# Mutating a minibinder against a Vibrio CENP-V/GFA protein

The surface this binder covers is a patch of strands and connecting loops on a CENP-V/GFA domain-containing protein from Vibrio. Valines, isoleucines and aromatic rings give the patch a greasy character, with acidic side chains scattered among them. The binder is an 88-residue helical miniprotein.

Target sequence, possibly one domain of the full protein: MANTGKCLCGNVSLTVESVTGEVLACHCQSCRRWASGAFMPFNAGESIALDGVDSIKIHQSSDHGERAFCSNCGSSLYFFYKPDSTYMVSTGLFEDTSSFSLTKQIFTEEKPSFYELS

Starting binder: NNKIERLIEILERYAKDISDKEVKKIIKEVIKLFEKGSSSEEVIKVLKKNIRKLKRKMKKSSDSKEILILRSIINLKKFLIKLIEKAQ

Folding the sequences together gives this model.
């Protein structure tokens, strides 16, 4: 599958049917604590396929949001928005990033001044 | 036909790279249905029926690990439906 990403240790892989290539950068403090920088996912909708679920741990980030990560290596996997079952998948899981384009930045009022994304 | 044979080929390639035995089993069961002559529509119907049963089970669960597993299986079956629809 051309659209498969893996965590750092390889225990978890995540496959998506299609990728729009539109990447979002979230600058909120929760995302920065989690990702050590902006969290930069793409919207995979509902249809993702996981391999290695035994190595996935979930942090209930809020009533509506879950942050999934690899229990072995700590890699951020996705943010899951419960109300519409949307998977915001970490672009960092994917080796081939040639189709990815940063198209949106959110919570820019929370962005620290030491970095810029153009 | 050629579309079904190509779909089986894609599914076999995907299953080859899977380490999780339950995920691999689900993919192989779909391949088997096609090999026995099921149409894409019939396989999609089976997958959708399975999804409904899993969703009901997930709603009754209070175990977060069980919910994660059930959700992952539901999502795998949704992924397979989209692959089948795209191949038509």
């Amino acid at each position: 599958m051309a659209n498969t990403g893996k965590c750092l240790c390889g225990n978890v892989s995540l496959t998506v049917e299609s990728v729009t290539g539109e990447v979002l950068a979230c600058h909120c403090q929760s995302c920065r604590r989690w990702a050590s920088g902006a969290f930069m996912p793409f919207n995979a909708g509902e249809s993702i396929a996981l391999d290695g679920v035994d190595s996935i741990k979930i942090h209930q980030s809020s009533d509506h949001g879950e942050r999934a990560f690899c229990s072995n290596c700590g890699s951020s996997l996705y943010f899951f928005y419960k109300p519409d079952s949307t998977y915001m998948v970490s672009t960092g899981l994917f080796e081939d990033t040639s189709s990815f384009s940063l198209t949106k930045q959110i919570f820019t009022e929370e962005k620290p001044s030491f970095y810029e994304l153009s | 036909n050629n579309k079904i044979e190509r779909l089986i080929e894609i599914l076999e390639r995907y299953a080859k790279d899977i380490s999780d035995k339950e995920v691999k089993k689900i993919i192989k069961e779909v391949i088997k249905l096609f090999e026995k002559g099921s149409s894409s529509e019939e396989v999609i119907k089976v997958l959708k029926k399975n999804i409904r049963k899993l969703k009901r089970k997930m709603k009754k669960s209070s175990d977060s690990k069980e919910i994660l597993i059930l959700r992952s299986i539901i999502n795998l079956k949704k992924f397979l439906i989209k692959l089948i629809e795209k191949a038509q």

The binder's fourth helix makes most of the contacts, running from the target's V53, I56 and I58, past Y87, to E46 and E17. A loop after the first helix meets target D51. All structures and binding changes here are computed predictions, not laboratory observations.

Each design mutates the running best, initially the starting binder, and is compared with it.

## S19Q and N75Q

Is S19Q with N75Q a neutral change as far as predicted binding goes?

Result: No, it's detrimental. Binder S19 hydrogen bonds to target D51, and N75, on the fourth helix, to target Y87. Glutamine can make such bonds too, but its extra length may misplace them. The variant has no reliably modelled complex, and neither mutation can be blamed alone.

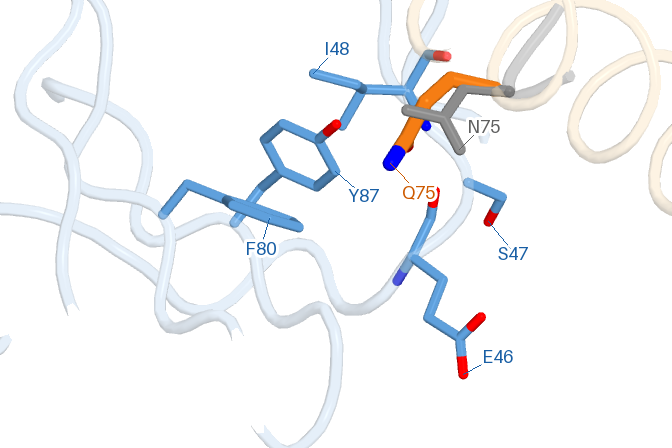
N75Q overlaid on the earlier pose, with the old side chain gray, the new one orange, and target residues including I48 and Y87 blue. Here and below, any dashes link polar atoms that lie close in one sampled model; the text goes by what most predictions agree on, which may be fewer bonds.

## I18T, D20H, N75D and L76F

Do I18T, D20H, N75D and L76F hurt predicted binding?

Result: Yes, badly. In the running best, loop residues I18 and D20 contact target D51, N75 bonds to target Y87, and L76 grazes target I48 and A49. Adding a negative charge and a bulky ring to the fourth helix may disturb its fit, but the new pose is uncertain and the mutations' effects can't be separated.

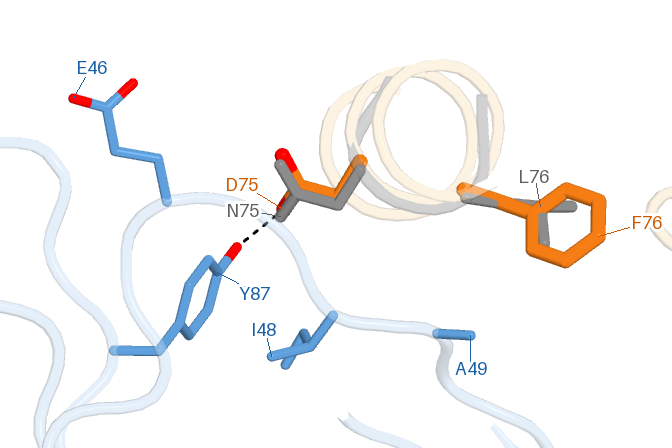
N75D and L76F beside target E46, I48, A49 and Y87.

## L68M

Does L68M tend to improve or spoil modelled binding?

Result: It tends to spoil it, by a wide margin. Binder L68, on the fourth helix, nestles against the target's hydrophobic V53, I56 and I58. Methionine is also greasy, yet it leaves no dependable binding arrangement. The cluster may need leucine's compact, branched shape.

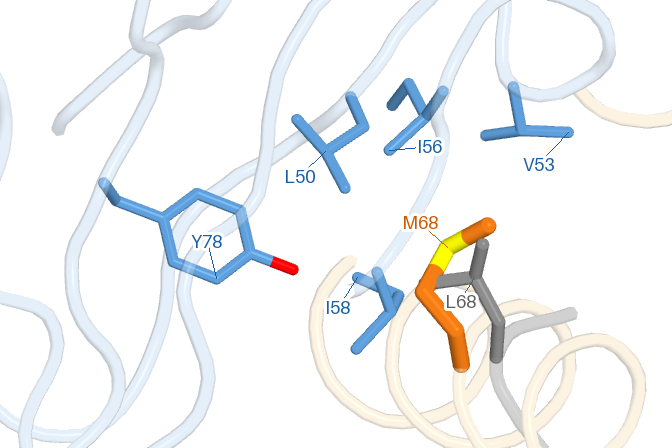
L68M among target L50, V53, I56, I58 and Y78.

## D20S, L68Q, R71F and L76H

What's the verdict on D20S, L68Q, R71F and L76H: a help, a hindrance or neither?

Result: A major predicted hindrance. L68Q offers the hydrophobic cluster a polar amide, and R71F removes the charge that pairs with target E66. The binder's D20, at target D51, and L76, near target I48, change too. Any of them could contribute, and the complex is too uncertain to tell.

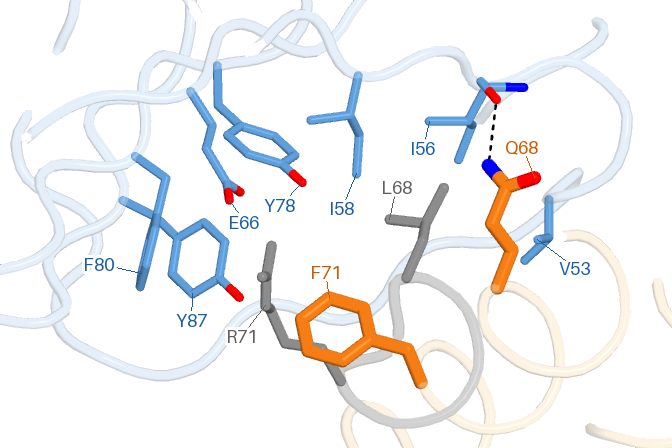
L68Q and R71F with target V53, I56, I58, E66 and F80.

## Y14N

If you tried Y14N, what outcome would you anticipate?

Result: A steep decline in predicted binding. Binder Y14, on the first helix, rests against target M1. Asparagine is smaller and more polar, and with it the binder can't be placed reliably. The ring may supply a broad contact surface or steady the binder's own fold.

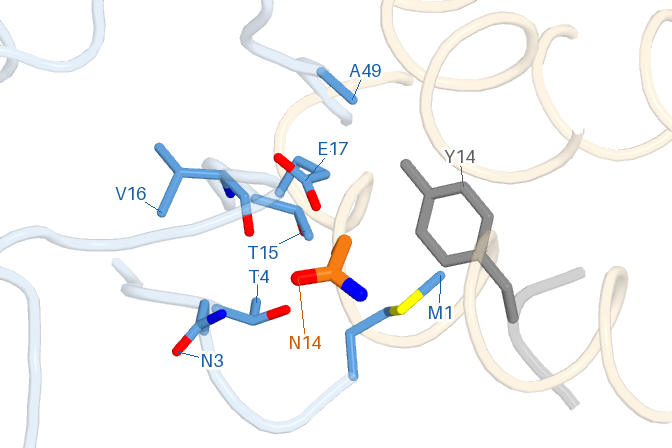
Y14N overlaid on the earlier pose, near target M1, T15 and A49.

## I18H

Is I18H neutral for binding?

Result: No, it's predicted to be strongly detrimental. Binder I18 leans on target D51, just before the loop residues that hydrogen bond to it. A rigid, polar ring might distort that loop, although there is no trustworthy new pose to show it.

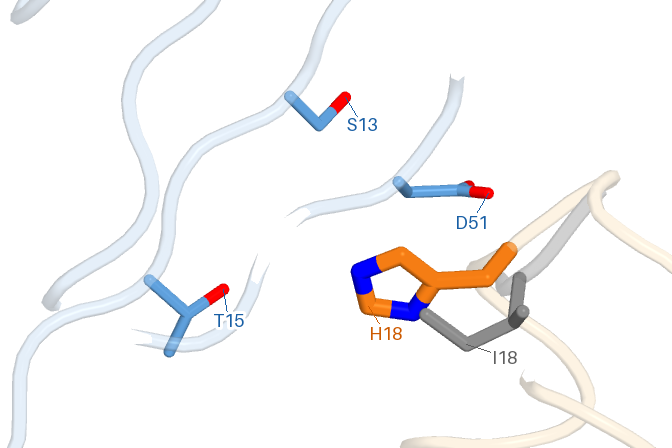
I18H near target S13, T15 and D51.

## Y14K

Does Y14K hurt binding?

Result: Yes, predicted binding suffers greatly. Lysine has more reach than asparagine, but it is charged and lacks the flat face that binder Y14 can offer target M1. The pose is again unresolved, suggesting that length can't stand in for a ring.

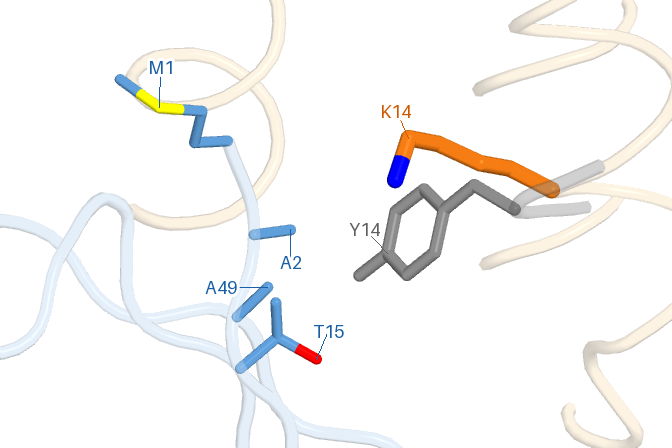
Y14K with target M1, A2, T15 and A49.

## I18V and R71V

Do I18V and R71V together tend to improve or spoil binding?

Result: They are predicted to spoil it severely. I18V trims the side chain touching target D51. Binder R71 forms a salt bridge with target E66 and lies against F80, and valine has neither its charge nor its reach. That is a plausible cause, but neither mutation is isolated and the new contacts are unclear.

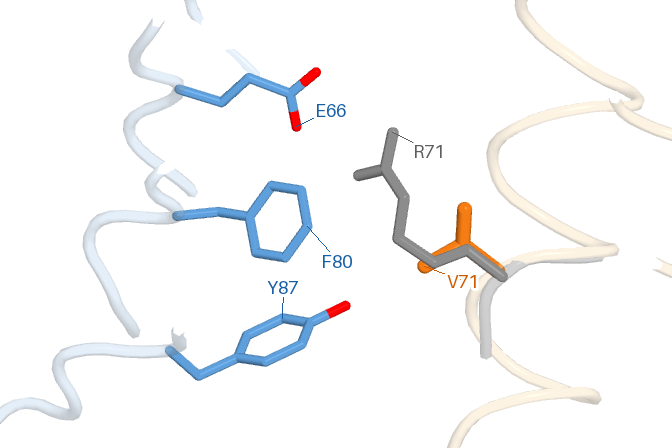
R71V overlaid on the earlier pose, with target E66, F80 and Y87.

## K65F

Is K65F a help, a hindrance or neither?

Result: A large hindrance to modelled binding. Binder K65, early in the fourth helix, hydrogen bonds to the backbone of target V53. A phenylalanine side chain can't donate that bond, which may be why no convincing complex emerges. The starting binder remains the running best.

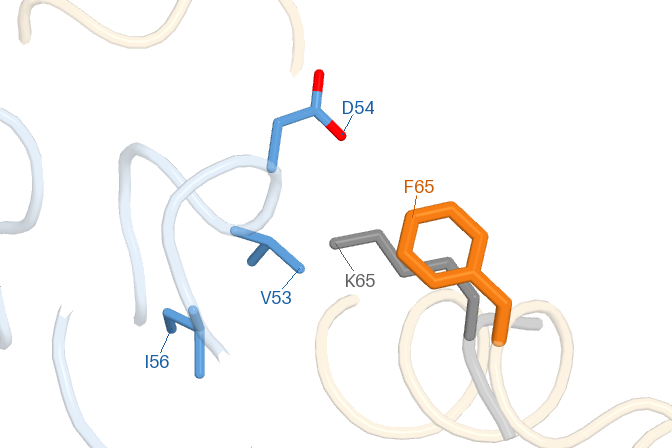
K65F overlaid on the earlier pose, beside target V53, D54 and I56.

## K82A

What would you anticipate from K82A?

Result: A large predicted improvement. Binder K82, on the fourth helix, touches and hydrogen bonds to target S47, whereas alanine sits against target E17.

Other binder residues shift their contacts too. Y14 gains one with target A49, L76 gains a backbone-to-backbone hydrogen bond with target I48, and K78 settles against target E46, while L83 leaves target M1. Removing a long side chain may let the helix seat better, outweighing the lost bond. K82A is carried forward.

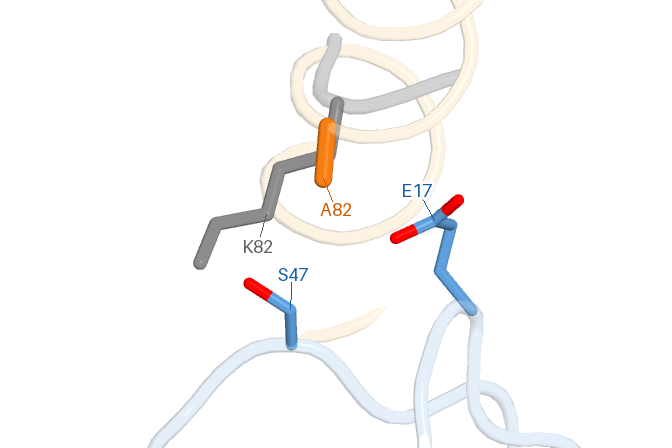
K82A with target E17 and S47.

## K86R

Is K86R a neutral change as far as binding goes?

Result: Yes, it's predicted to be about neutral. At the end of the fourth helix, either side chain lies against target E17 and forms a salt bridge with it. Arginine adds a hydrogen bond to target S18, but binder A82 loses its E17 contact, perhaps cancelling the gain. The running best keeps K86.

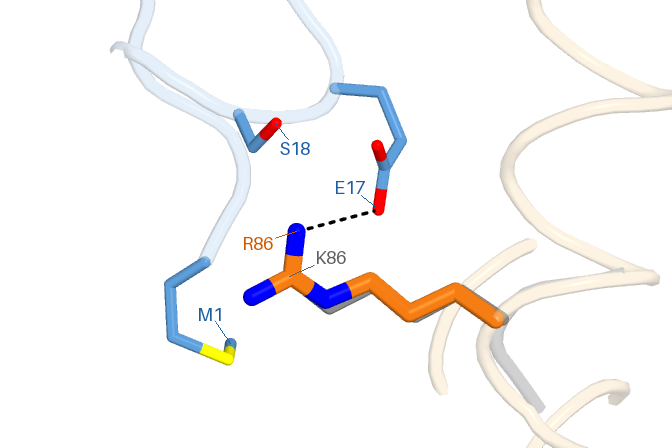
K86R near target M1, E17 and S18.

## R13Y

Does R13Y hurt binding?

Result: No, predicted binding is essentially unchanged. Neither arginine nor tyrosine makes a lasting target contact from this spot on the first helix, which probably explains why such different chemistry matters so little. The mutation isn't kept.

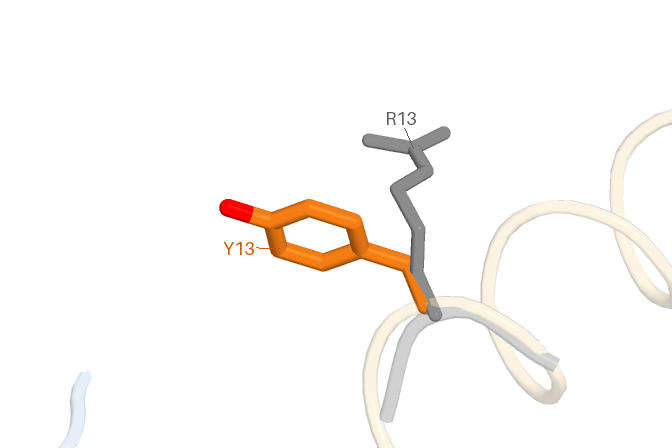
R13Y, with no target residue close enough to draw.

## D20H

Does D20H on its own tend to improve or spoil binding?

Result: It sharply spoils predicted binding. Binder D20 hydrogen bonds through its backbone to target D51, while placing two negative charges close together. Histidine should ease that repulsion, yet the pose becomes unreliable. The contacts don't explain this, though aspartate may help shape the loop.

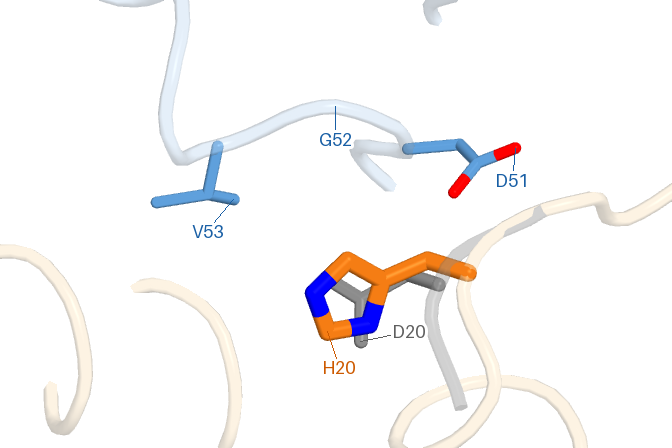
D20H beside target D51, G52 and V53.

## S19R and I69R

What's your verdict on S19R with I69R: a help, a hindrance or neither?

Result: A help to predicted binding. Binder R19 keeps serine's backbone hydrogen bond to target D51 and replaces the side-chain bond with a salt bridge. It also reaches far enough to hydrogen bond to the backbone of target G10 and N11.

Position 69, on the binder's fourth helix, only brushes target V53 before and after. The contacts point toward S19R, but neither mutation is tested alone. Both join K82A in the running best.

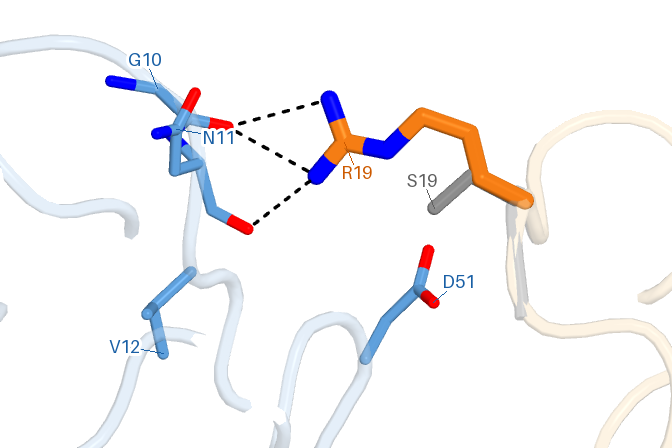
S19R with target G10, N11, V12 and D51.

## Y14H, I18M, S62K and E66R

If you tried Y14H, I18M, S62K and E66R in the binder, what would you expect?

Result: An improvement in computed binding. Binder Y14 by now rests on target T15 and A49, while histidine keeps a ring but only skims T15. M18 touches target D51, as isoleucine does. Binder positions 62, in a loop, and 66, on the fourth helix, make no persistent target contact either way.

The contacts don't account for the gain. Extra positive charge may suit this acidic surface, but no single mutation can take the credit. All four are carried forward.

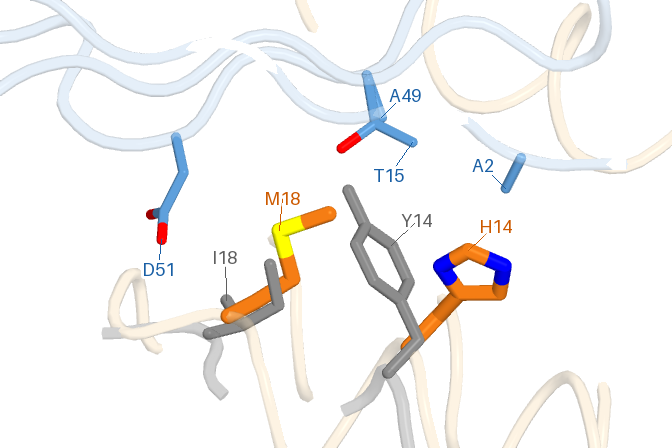
Y14H and I18M near target A2, T15, A49 and D51.

## D17G, M18N, F79Q and A82E

Are D17G, M18N, F79Q and A82E neutral together?

Result: No, they're highly detrimental to predicted binding. Binder F79 spans target T15, V16, E17, S47, I48 and A49, a surface that glutamine would probably cover poorly. A82E puts an acid beside target E17, while D17G and M18N alter the stretch next to target D51. With no dependable pose, the blame can't be divided, and none is kept.

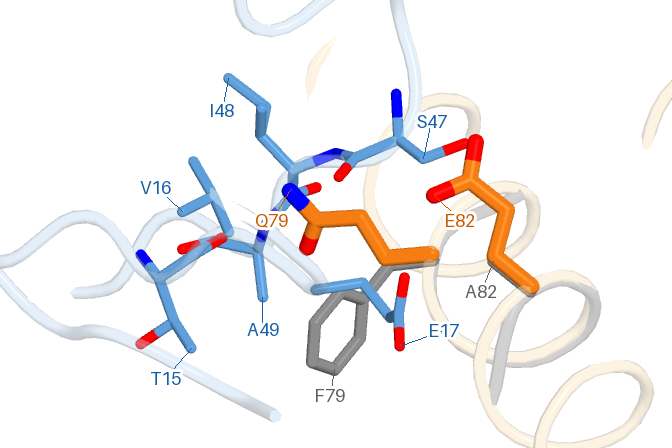
F79Q and A82E overlaid on the earlier pose, with target T15 to E17 and S47 to A49.

## The final design

The overall best carries Y14H, I18M, S19R, S62K, E66R, I69R and K82A. It has a confidently modelled interface and is predicted to bind far better than the start.

Final binder: NNKIERLIEILERHAKDMRDKEVKKIIKEVIKLFEKGSSSEEVIKVLKKNIRKLKRKMKKSKDSKRILRLRSIINLKKFLIALIEKAQ

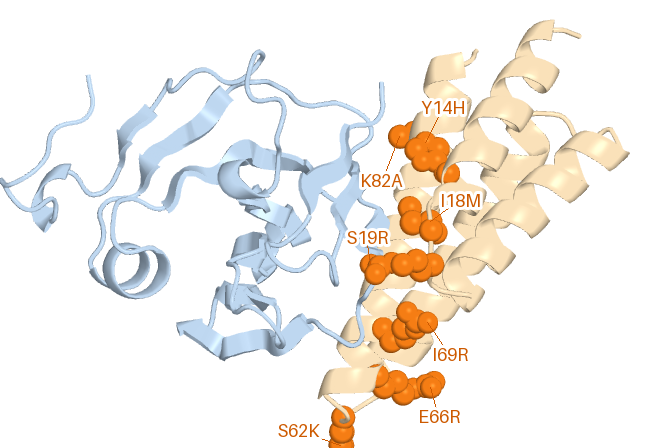
The final complex, with the target pale blue, the binder pale orange, and side chains that differ from the start as orange spheres.

## What this target wants

The predictions favor an interface carried by the binder's fourth helix, with leucine at 68 against target V53, I56 and I58, and phenylalanine at 79 across the strands bearing T15 and A49. Binder N75 hydrogen bonds to target Y87, and positive side chains at 71, 78 and 86 pair with target E66, E46 and E17. At binder position 82, small alanine does far better than lysine.

In the binder's loop, the favored combination is a nonpolar side chain at 18, arginine at 19 and aspartate at 20, all gathered around target D51.

The predictions argue against replacing the binder's ring at 14 with asparagine or lysine, putting histidine at 18 or 20, or putting phenylalanine at 65. At 68, even methionine is a poor substitute. Losing the arginine at 71 or the ring at 79, or adding acids at 75 or 82, also looks risky, though that evidence comes only from combined mutations.